# Designing a minibinder for an acidic site on an N-acetyltransferase domain

The target, an N-acetyltransferase domain-containing protein, presented a site where glutamates and aspartates were interspersed with valines, leucines and a proline, across helix, strand and loop. The chemical problem was to cover the nonpolar groups without stripping water from charges and backbone atoms that would then lack partners. All structures and binding effects described here were inferred by computation, and none was measured.

Target sequence: MITYEWRGRFENVEVNVLHAEGFDHPVLDRDDWWAQVNRHSLGWVCARQDDELVGFVNVAWDGACHAFVLDTLVTSAVRRRGVGRQLIVHATEHARAAGCEWLHVDFDPHLRPFYFDSCGFRPTDAGLIALR

Starting minibinder, 93 residues: SSSSEEELSKEELEKKAKELDAKLDKIAKKMIEQIINLETAESEEAKKRAIKVVKKNAKNRKAALKEALERAIKEDLPLEQKLQILENAYRGQ

Co-folded model of the target and the binder:
């Protein structure tokens, strides 16, 4: 059974493993996710199976009306079981409860079926400027 | 389109699948070594949980690769497209 916890405790290595799996880069990222999300995010969702972190989503916000999905991470062992969609369902529910008016996402084109069709995000025009 | 061409294509697919399988093992081993050698204030329990996730992911990706190989052998497709089936499975797509 997979459980979902808003603002659940995690260790940085658990998220770094999920991130490394998703990018075909075997080198483990040393980012301090715990410090980052506690300083800058409305919250996050931990998906656990047998106490193992199998999914994670980070929800940043402006402190007011806008929340932003920054990372949706799911280990391949539980993919195609709806874990990614459930992460977004929980993120949406808590962002709504916090008084946000919009939940935003941007993503690479191959993820269109996931975010638009599975998660229900409304397509809109958006843009990115590379800062490095 | 002869039996010889089909046998050569099968051999190429099996060779590619073995190469990708070995890469999955190497990736998992490297990640586990990195987790073990972390010097930050990570709990040993968290390291153990993370290692289990790495092992389960590797097992799942190897199983998906094996299934993709079986499908690629059966399908009536050009070799290049069959090799792409293996690559997609390796990438988790």
């Amino acid at each position: 059974m997979i459980t979902y916890e808003w603002r659940g405790r995690f260790e940085n290595v658990e998220v770094n493993v999920l991130h490394a799996e998703g990018f075909d880069h075997p080198v483990l990222d040393r980012d301090d996710w715990w410090a980052q999300v506690n300083r800058h995010s409305l919250g996050w969702v931990c998906a656990r199976q047998d106490d193992e972190l199998v999914g994670f989503v980070n929800v940043a916000w402006d402190g007011a009306c806008h929340a932003f999905v920054l990372d949706t991470l799911v280990t391949s062992a539980v993919r195609r079981r709806g874990v990614g969609r459930q992460l977004i369902v929980h993120a949406t529910e808590h962002a709504r409860a916090a008084g946000c008016e919009w939940l935003h996402v941007d993503f690479d084109p191959h993820l269109r079926p996931f975010y638009f069709d599975s998660c229900g995000f409304r397509p809109t025009d958006a843009g990115l400027i590379a800062l490095r | 389109s002869s039996s010889s061409e089909e046998e050569l294509s099968k051999e190429e697919l099996e060779k590619k699948a073995k190469e990708l399988d070995a890469k999955l093992d190497k990736i998992a081993k490297k990640m586990i070594e990195q987790i073990i050698n972390l010097e930050t204030a990570e709990s040993e329990e968290a390291k153990k949980r993370a290692i289990k996730v790495v092992k389960k992911n590797a097992k799942n990706r190897k199983a998906a690769l094996k299934e993709a190989l079986e499908r690629a052998i059966k399908e009536d497709l050009p070799l290049e497209q069959k090799l792409q089936i293996l690559e997609n499975a390796y990438r988790g797509q």

The binder faced the site with its first two helices and the loop between them. Each round made substitutions in the running best and was compared against it. Target residues are always labelled as such; all others belong to the binder.

## Round 1: I35L+V53Y+N57F

I35 in helix 1 rested on target V13 and V17. In helix 2, V53 lay against target V17 and E52, while N57 touched target E21 and hydrogen-bonded to target S76. With I35L+V53Y+N57F the design ranked far worse, and the start was retained. The variant could not be placed reliably on the target. Two added rings may have crowded the interface, though no substitution was tested alone.

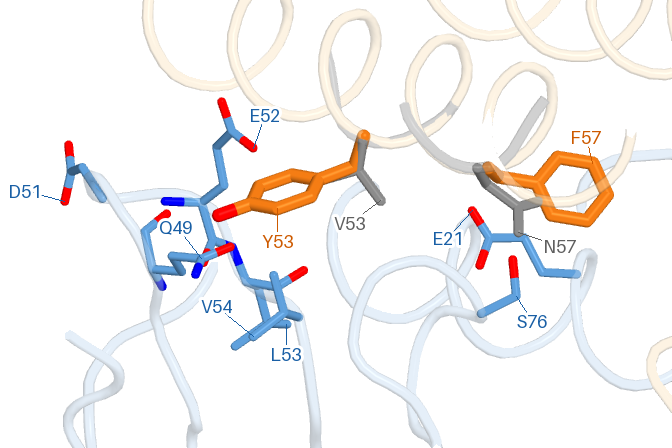
V53Y and N57F laid onto the earlier pose near target E21, E52 and S76, with old side chains gray, new ones orange and target residues blue. Throughout, dashed lines are the polar contacts of just the one model drawn; the text goes by what most predictions agree on, which may be fewer bonds.

## Round 2: K30M+E42D+A58Y

K30 in helix 1 touched target P26, loop residue E42 lay on target V13 near the like charge of target E11, and A58 in helix 2 had no steady contact. The variant was a better predicted binder and became the running best.

D42 stayed near target E11 but added hydrogen bonds to the backbone of target N12 and V13. M30 had no steady partner, and Y58 only grazed target E21. Elsewhere, M31, Q34 and I35 engaged target V27, while some contacts lapsed, including V53 with target V17. The shorter acid plausibly fitted the backbone better, but the gain belonged to the substitutions jointly.

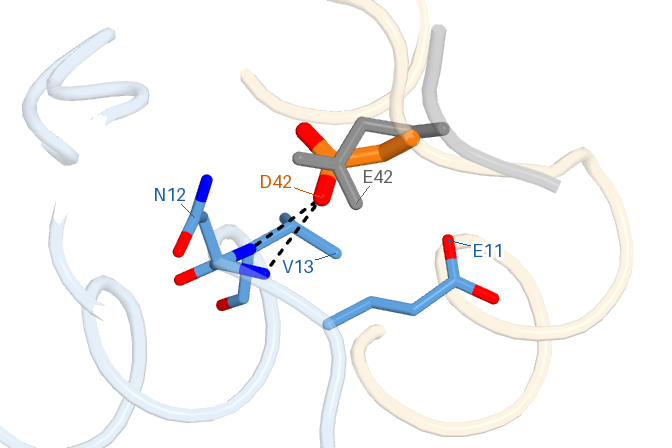
E42D beside target E11, N12 and V13.

## Round 3: K47R

K47 in helix 2 only brushed target V13. Arginine ranked about the same and was not kept. It brushed the same valine, and I35 lost contact with target V27. This position seemed too peripheral to distinguish between two long cations.

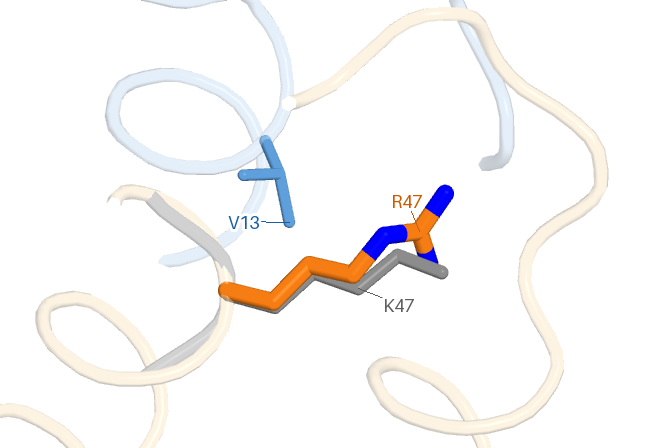
K47R with target V13.

## Round 4: K52E

The binder's K52, in helix 2, leaned against target E52. Reversing its charge left the ranking essentially unchanged, and lysine stayed. The new glutamate still lay against target E52 despite their like charges, suggesting that this contact depended little on charge.

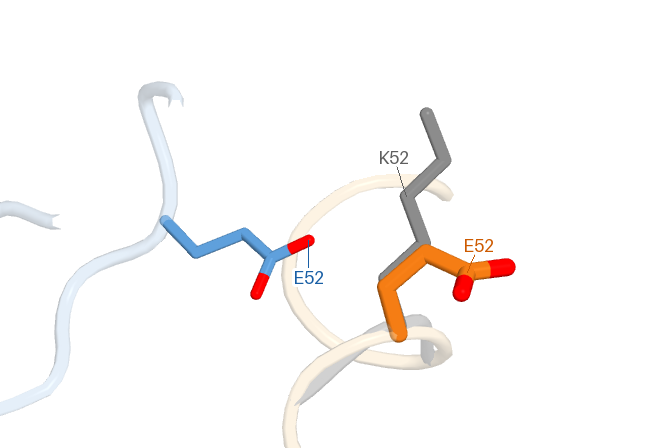
Binder substitution K52E next to target E52.

## Round 5: M30K+L38F+D42E

M30 had no steady contact, loop residue L38 touched target V13 and D29, and D42 bonded to the backbone of target N12 and V13. The combination was a far poorer predicted binder and was dropped. No dependable binding geometry emerged. The ring at 38 or the longer acid at 42 may have disturbed the loop's fit around target V13.

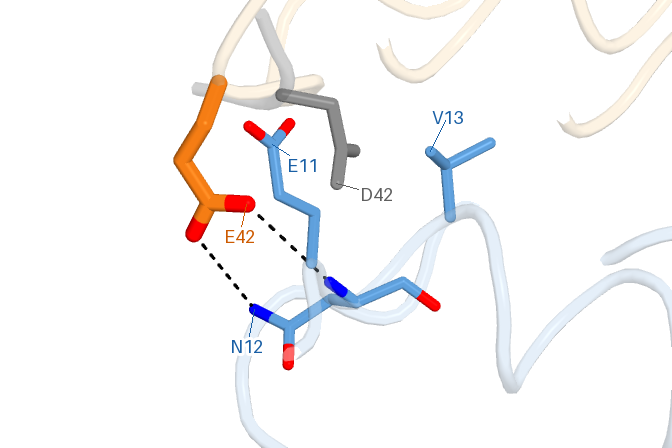
D42E with target E11, N12 and V13.

## Round 6: K56V+N57K+G92Q

K56 in helix 2 formed a salt bridge with target E52, N57 hydrogen-bonded to target E21 and S76, and G92, near the binder's end, grazed target R79. This set ranked far worse, leaving the running best unchanged. Its position on the target was unresolved. Removing the salt bridge while lengthening residue 57 could have undone the polar contacts of helix 2.

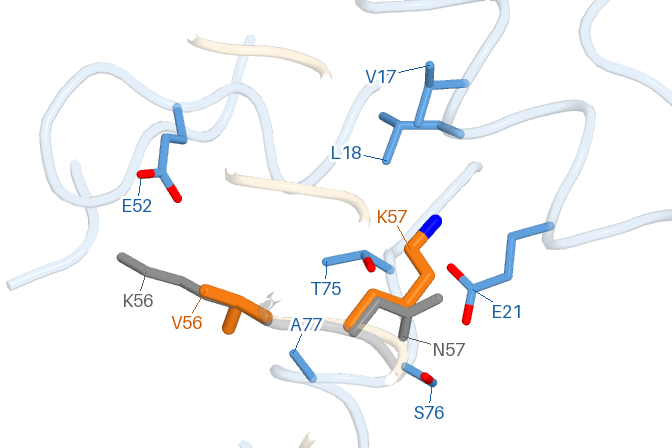
N57K and K56V laid onto the earlier pose near target E21, E52 and S76.

## Round 7: K26E+E39K+Y90K

K26 in helix 1, E39 in the loop and Y90 in helix 3 all lacked steady target contacts. Substituting them gave a better predicted binder, and all three were carried forward.

The new side chains made no steady contacts either. R61 gained a hydrogen bond to the backbone of target E21, while I35 left target V27 and N57 lost its bond to the backbone of target S76. These shifts did not clearly explain the gain; a more positive net charge may have suited the acidic surface.

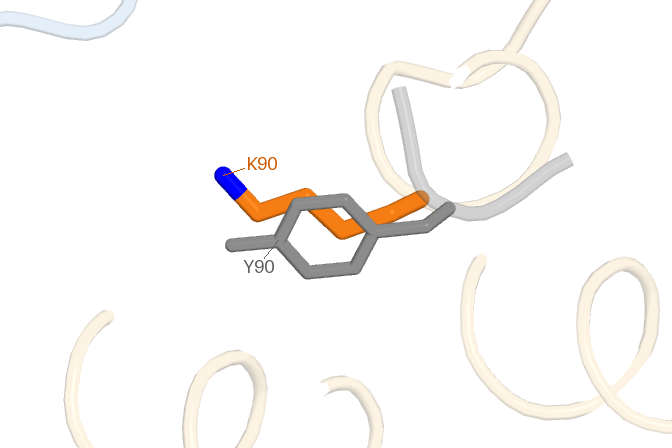
Y90K, with no target residue near enough to draw.

## Round 8: R49A+V54L+N57W

Along helix 2, R49 paired with target E14 and bonded to the backbone of target D51, V54 sat on target V17, and N57 bonded to target E21 and S76. The variant ranked far worse and was discarded. It had no trustworthy modelled placement. Alanine could not supply arginine's polar bonds, and the larger residues at 54 and 57 may have lacked room.

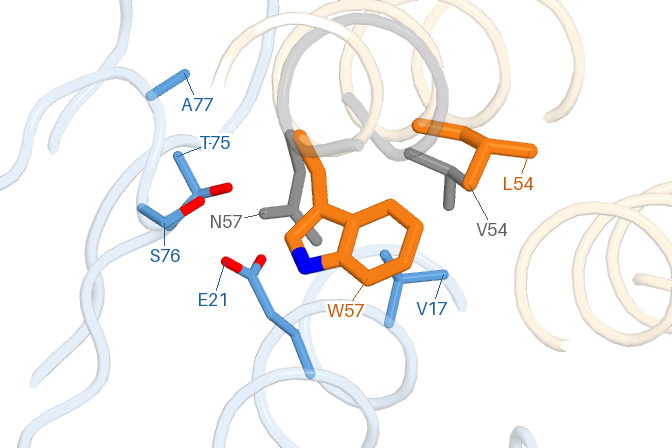
N57W and V54L laid onto the earlier pose near target V17, E21 and S76.

## Round 9: Q34E+D42Q+R49K

Each original residue bonded to backbone: Q34 in helix 1 at target V27, D42 at target N12 and V13, and R49 at target D51. R49 also paired with target E14. Together the substitutions made a poorer predicted binder and were not kept.

E34 bonded to the backbone of target L28, and Q42 kept the bond to target V13 but not to target N12. K49 formed only a salt bridge with target D51. S43 also lost its hydrogen bonds to target E11. A thinner polar network around target residues 11 to 14 probably outweighed gains such as K90 pairing with target D24.

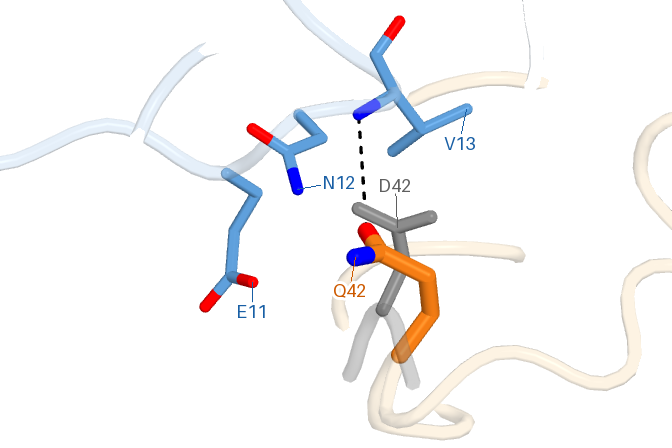
D42Q beside target E11, N12 and V13.

## Round 10: A46K

A46 in helix 2 sat against target E11 and E14. Lysine there ranked far worse, so alanine remained. No reliable complex was predicted. Although two nearby acids might seem to invite a cation, this single substitution suggested that the helix approached too closely to accommodate a long side chain.

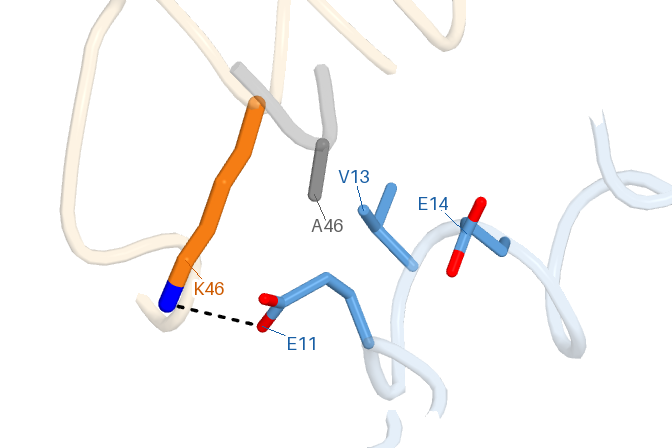
A46K with target E11, V13 and E14.

## Round 11: I35Y+D42E+K56I

I35 covered target V13 and V17, D42 held the backbone of target N12 and V13, and K56 paired with target E52. The result was a far poorer predicted binder, and the running best stood. The variant found no well-defined placement. Crowding at 35, altered reach at 42 and the missing charge at 56 were all possible causes.

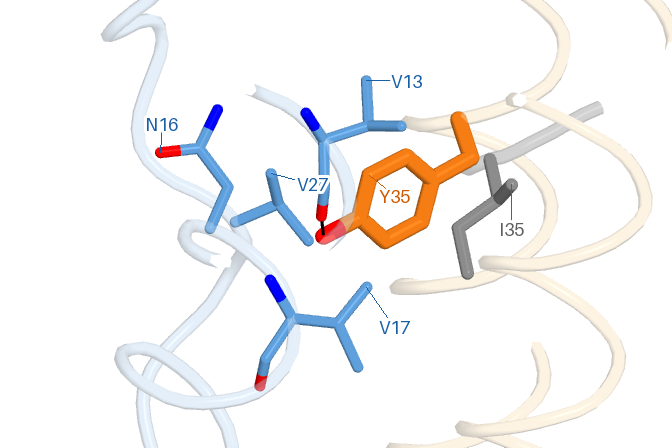
I35Y among target V13, N16, V17 and V27.

## Round 12: A41G

A41, in the loop beside D42, made only glancing contact with target E11. The glycine variant ranked better and took over as the running best.

G41 was just as marginal a contact, but helix 1 gained ground: I27 met target D24, M31 met target L28, and Q34 bonded to the backbone of target P26. Helix 2 gave up some contacts, including R61's bond to the backbone of target E21. Glycine's backbone freedom may have let the helices settle differently.

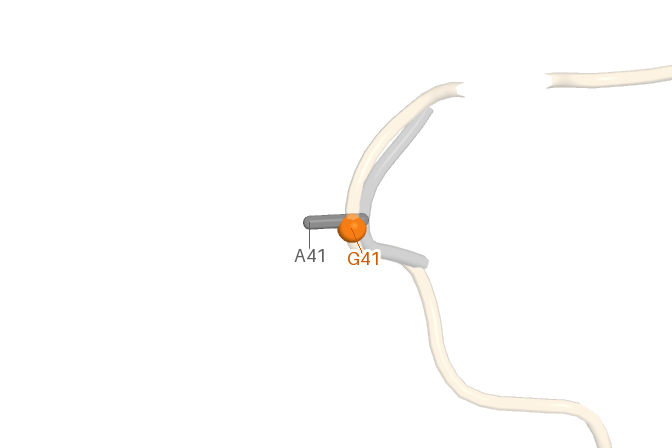
A41G, with no target residue close enough to show.

## Round 13: M30W+N57L+Y58N

M30 now touched target P26, N57 bonded to target E21 and S76, and Y58 skimmed target G22. The variant ranked far worse and was set aside.

W30 spread across target H25, P26 and V27, and N58 had no steady contact. L57 still touched target E21, but the hydrogen bonds were gone. Their loss was a plausible cause, alongside I35 slipping off target V17.

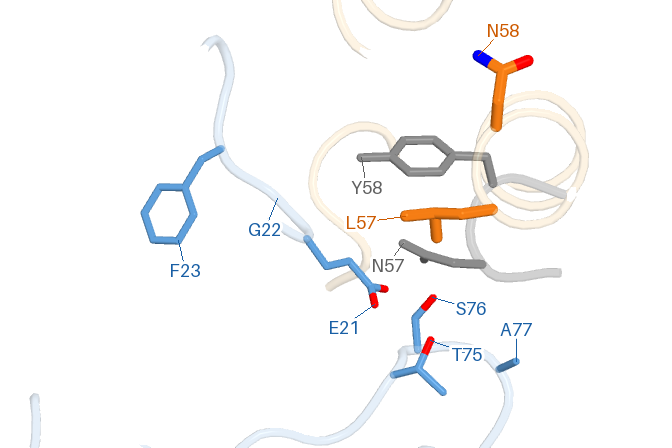
N57L and Y58N near target E21, G22 and S76.

## Round 14: M30K

M30 rested on target P26. Restoring the original lysine made no appreciable difference to the ranking, and methionine was retained. K30 had no steady contact, while N60 gained a hydrogen bond to target S76. Methionine thus appeared dispensable, hinting that other positions drove the outcomes of rounds 2 and 5.

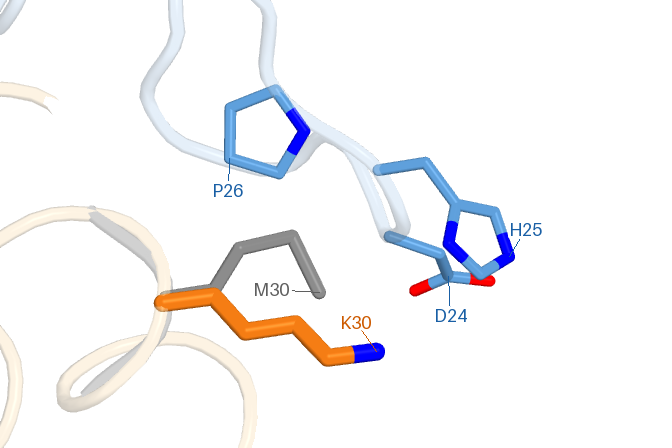
M30K near target D24, H25 and P26.

## Round 15: I35V+K47R+K56R

I35 contacted target V13, V17 and L28, K47 brushed target V13, and K56 paired with target E52. This combination ranked worse and was not carried forward.

R56 reached widely, pairing with target D50 and E52, bonding to target Q49 and touching target A77. R47 stayed marginal. V35 retained only target V13, and I27 and M30 left target P26. Looser packing along helix 1 may have contributed, but the valine's share was not isolated.

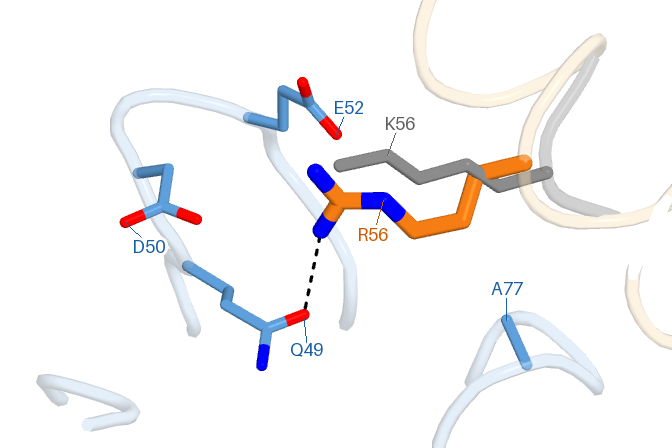
K56R with target Q49, D50, E52 and A77.

## Round 16: Q34N+I35V+N57D

Q34 bonded to the backbone of target P26 and L28, I35 covered target V13, V17 and L28, and N57 bonded to target E21 and S76. The variant ranked about level with the running best, which stayed in place.

N34 only skimmed target P26 and V27, and V35 again kept just target V13. D57, despite the like charge of target E21, bonded to both the side chain and backbone of target S76. N60 also gained a bond to that serine, and A50 reached target V17. These helix 2 gains may have offset the losses on helix 1.

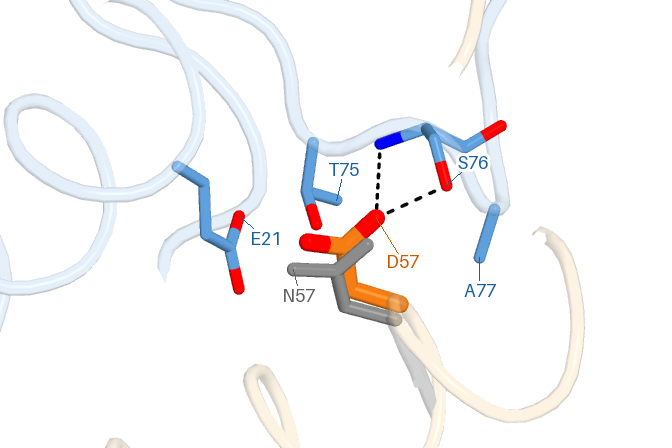
N57D near target E21, T75, S76 and A77.

## Round 17: M31Y+I35T+D42F

M31 in helix 1 lay across target V17, P26 and L28, I35 covered target V13, V17 and L28, and D42 held the backbone of target N12 and V13. Replacing all three produced a far poorer predicted binder, which was rejected. Its placement was too uncertain to assign contacts. The substitutions probably disrupted both the nonpolar patch and the loop's hydrogen bonds.

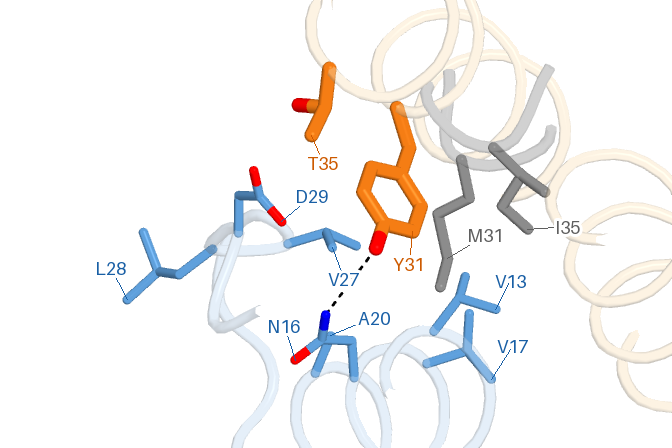
M31Y and I35T near target V13, V17, V27 and L28.

## The overall best: K26E+K30M+E39K+A41G+E42D+A58Y+Y90K

The round 12 design, which also carried the substitutions of rounds 2 and 7, was the overall best. It ranked far better than the start, and its interface was predicted with confidence.

Final sequence: SSSSEEELSKEELEKKAKELDAKLDEIAKMMIEQIINLKTGDSEEAKKRAIKVVKKNYKNRKAALKEALERAIKEDLPLEQKLQILENAKRGQ

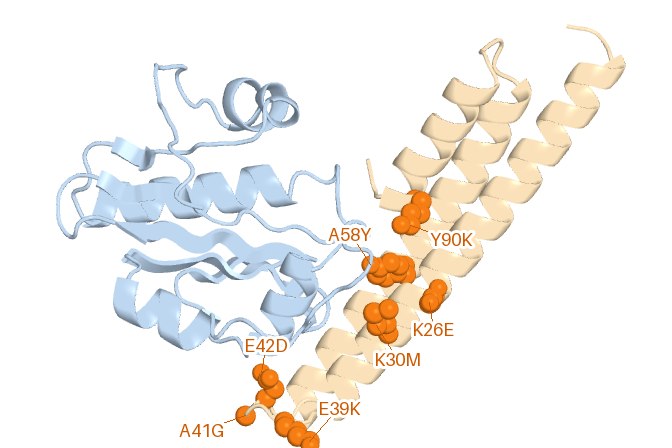
The final complex, with the target pale blue, the binder pale orange and side chains that differ from the start as orange spheres.

## What the predictions favored

The predictions favored aliphatic side chains over the target's nonpolar patch of V13, V17, P26 and L28, supplied by binder M31, I35, L38, A50 and V54. In the connecting loop they preferred glycine at 41, the only gain traced to a single substitution. Beside it, aspartate at 42 bonded to the backbone of target N12 and V13, and S43 to target E11.

On helix 2, the favored pattern was a small residue at 46, arginine at 49 for target E14 and D51, a cation at 56 for target E52, and a short polar residue at 57 for target S76. R61 and K90 added salt bridges to target E21 and D24, respectively. Positions 30, 47 and 52 tolerated the single substitutions tried.

The clearest thing to avoid was lysine at 46, despite the neighboring target acids. Designs also ranked worse whenever they replaced D42 or R49, put a large or nonpolar residue at 57, made 56 nonpolar, or added rings at 31, 35, 38 or 53, although that evidence came only from combined substitutions.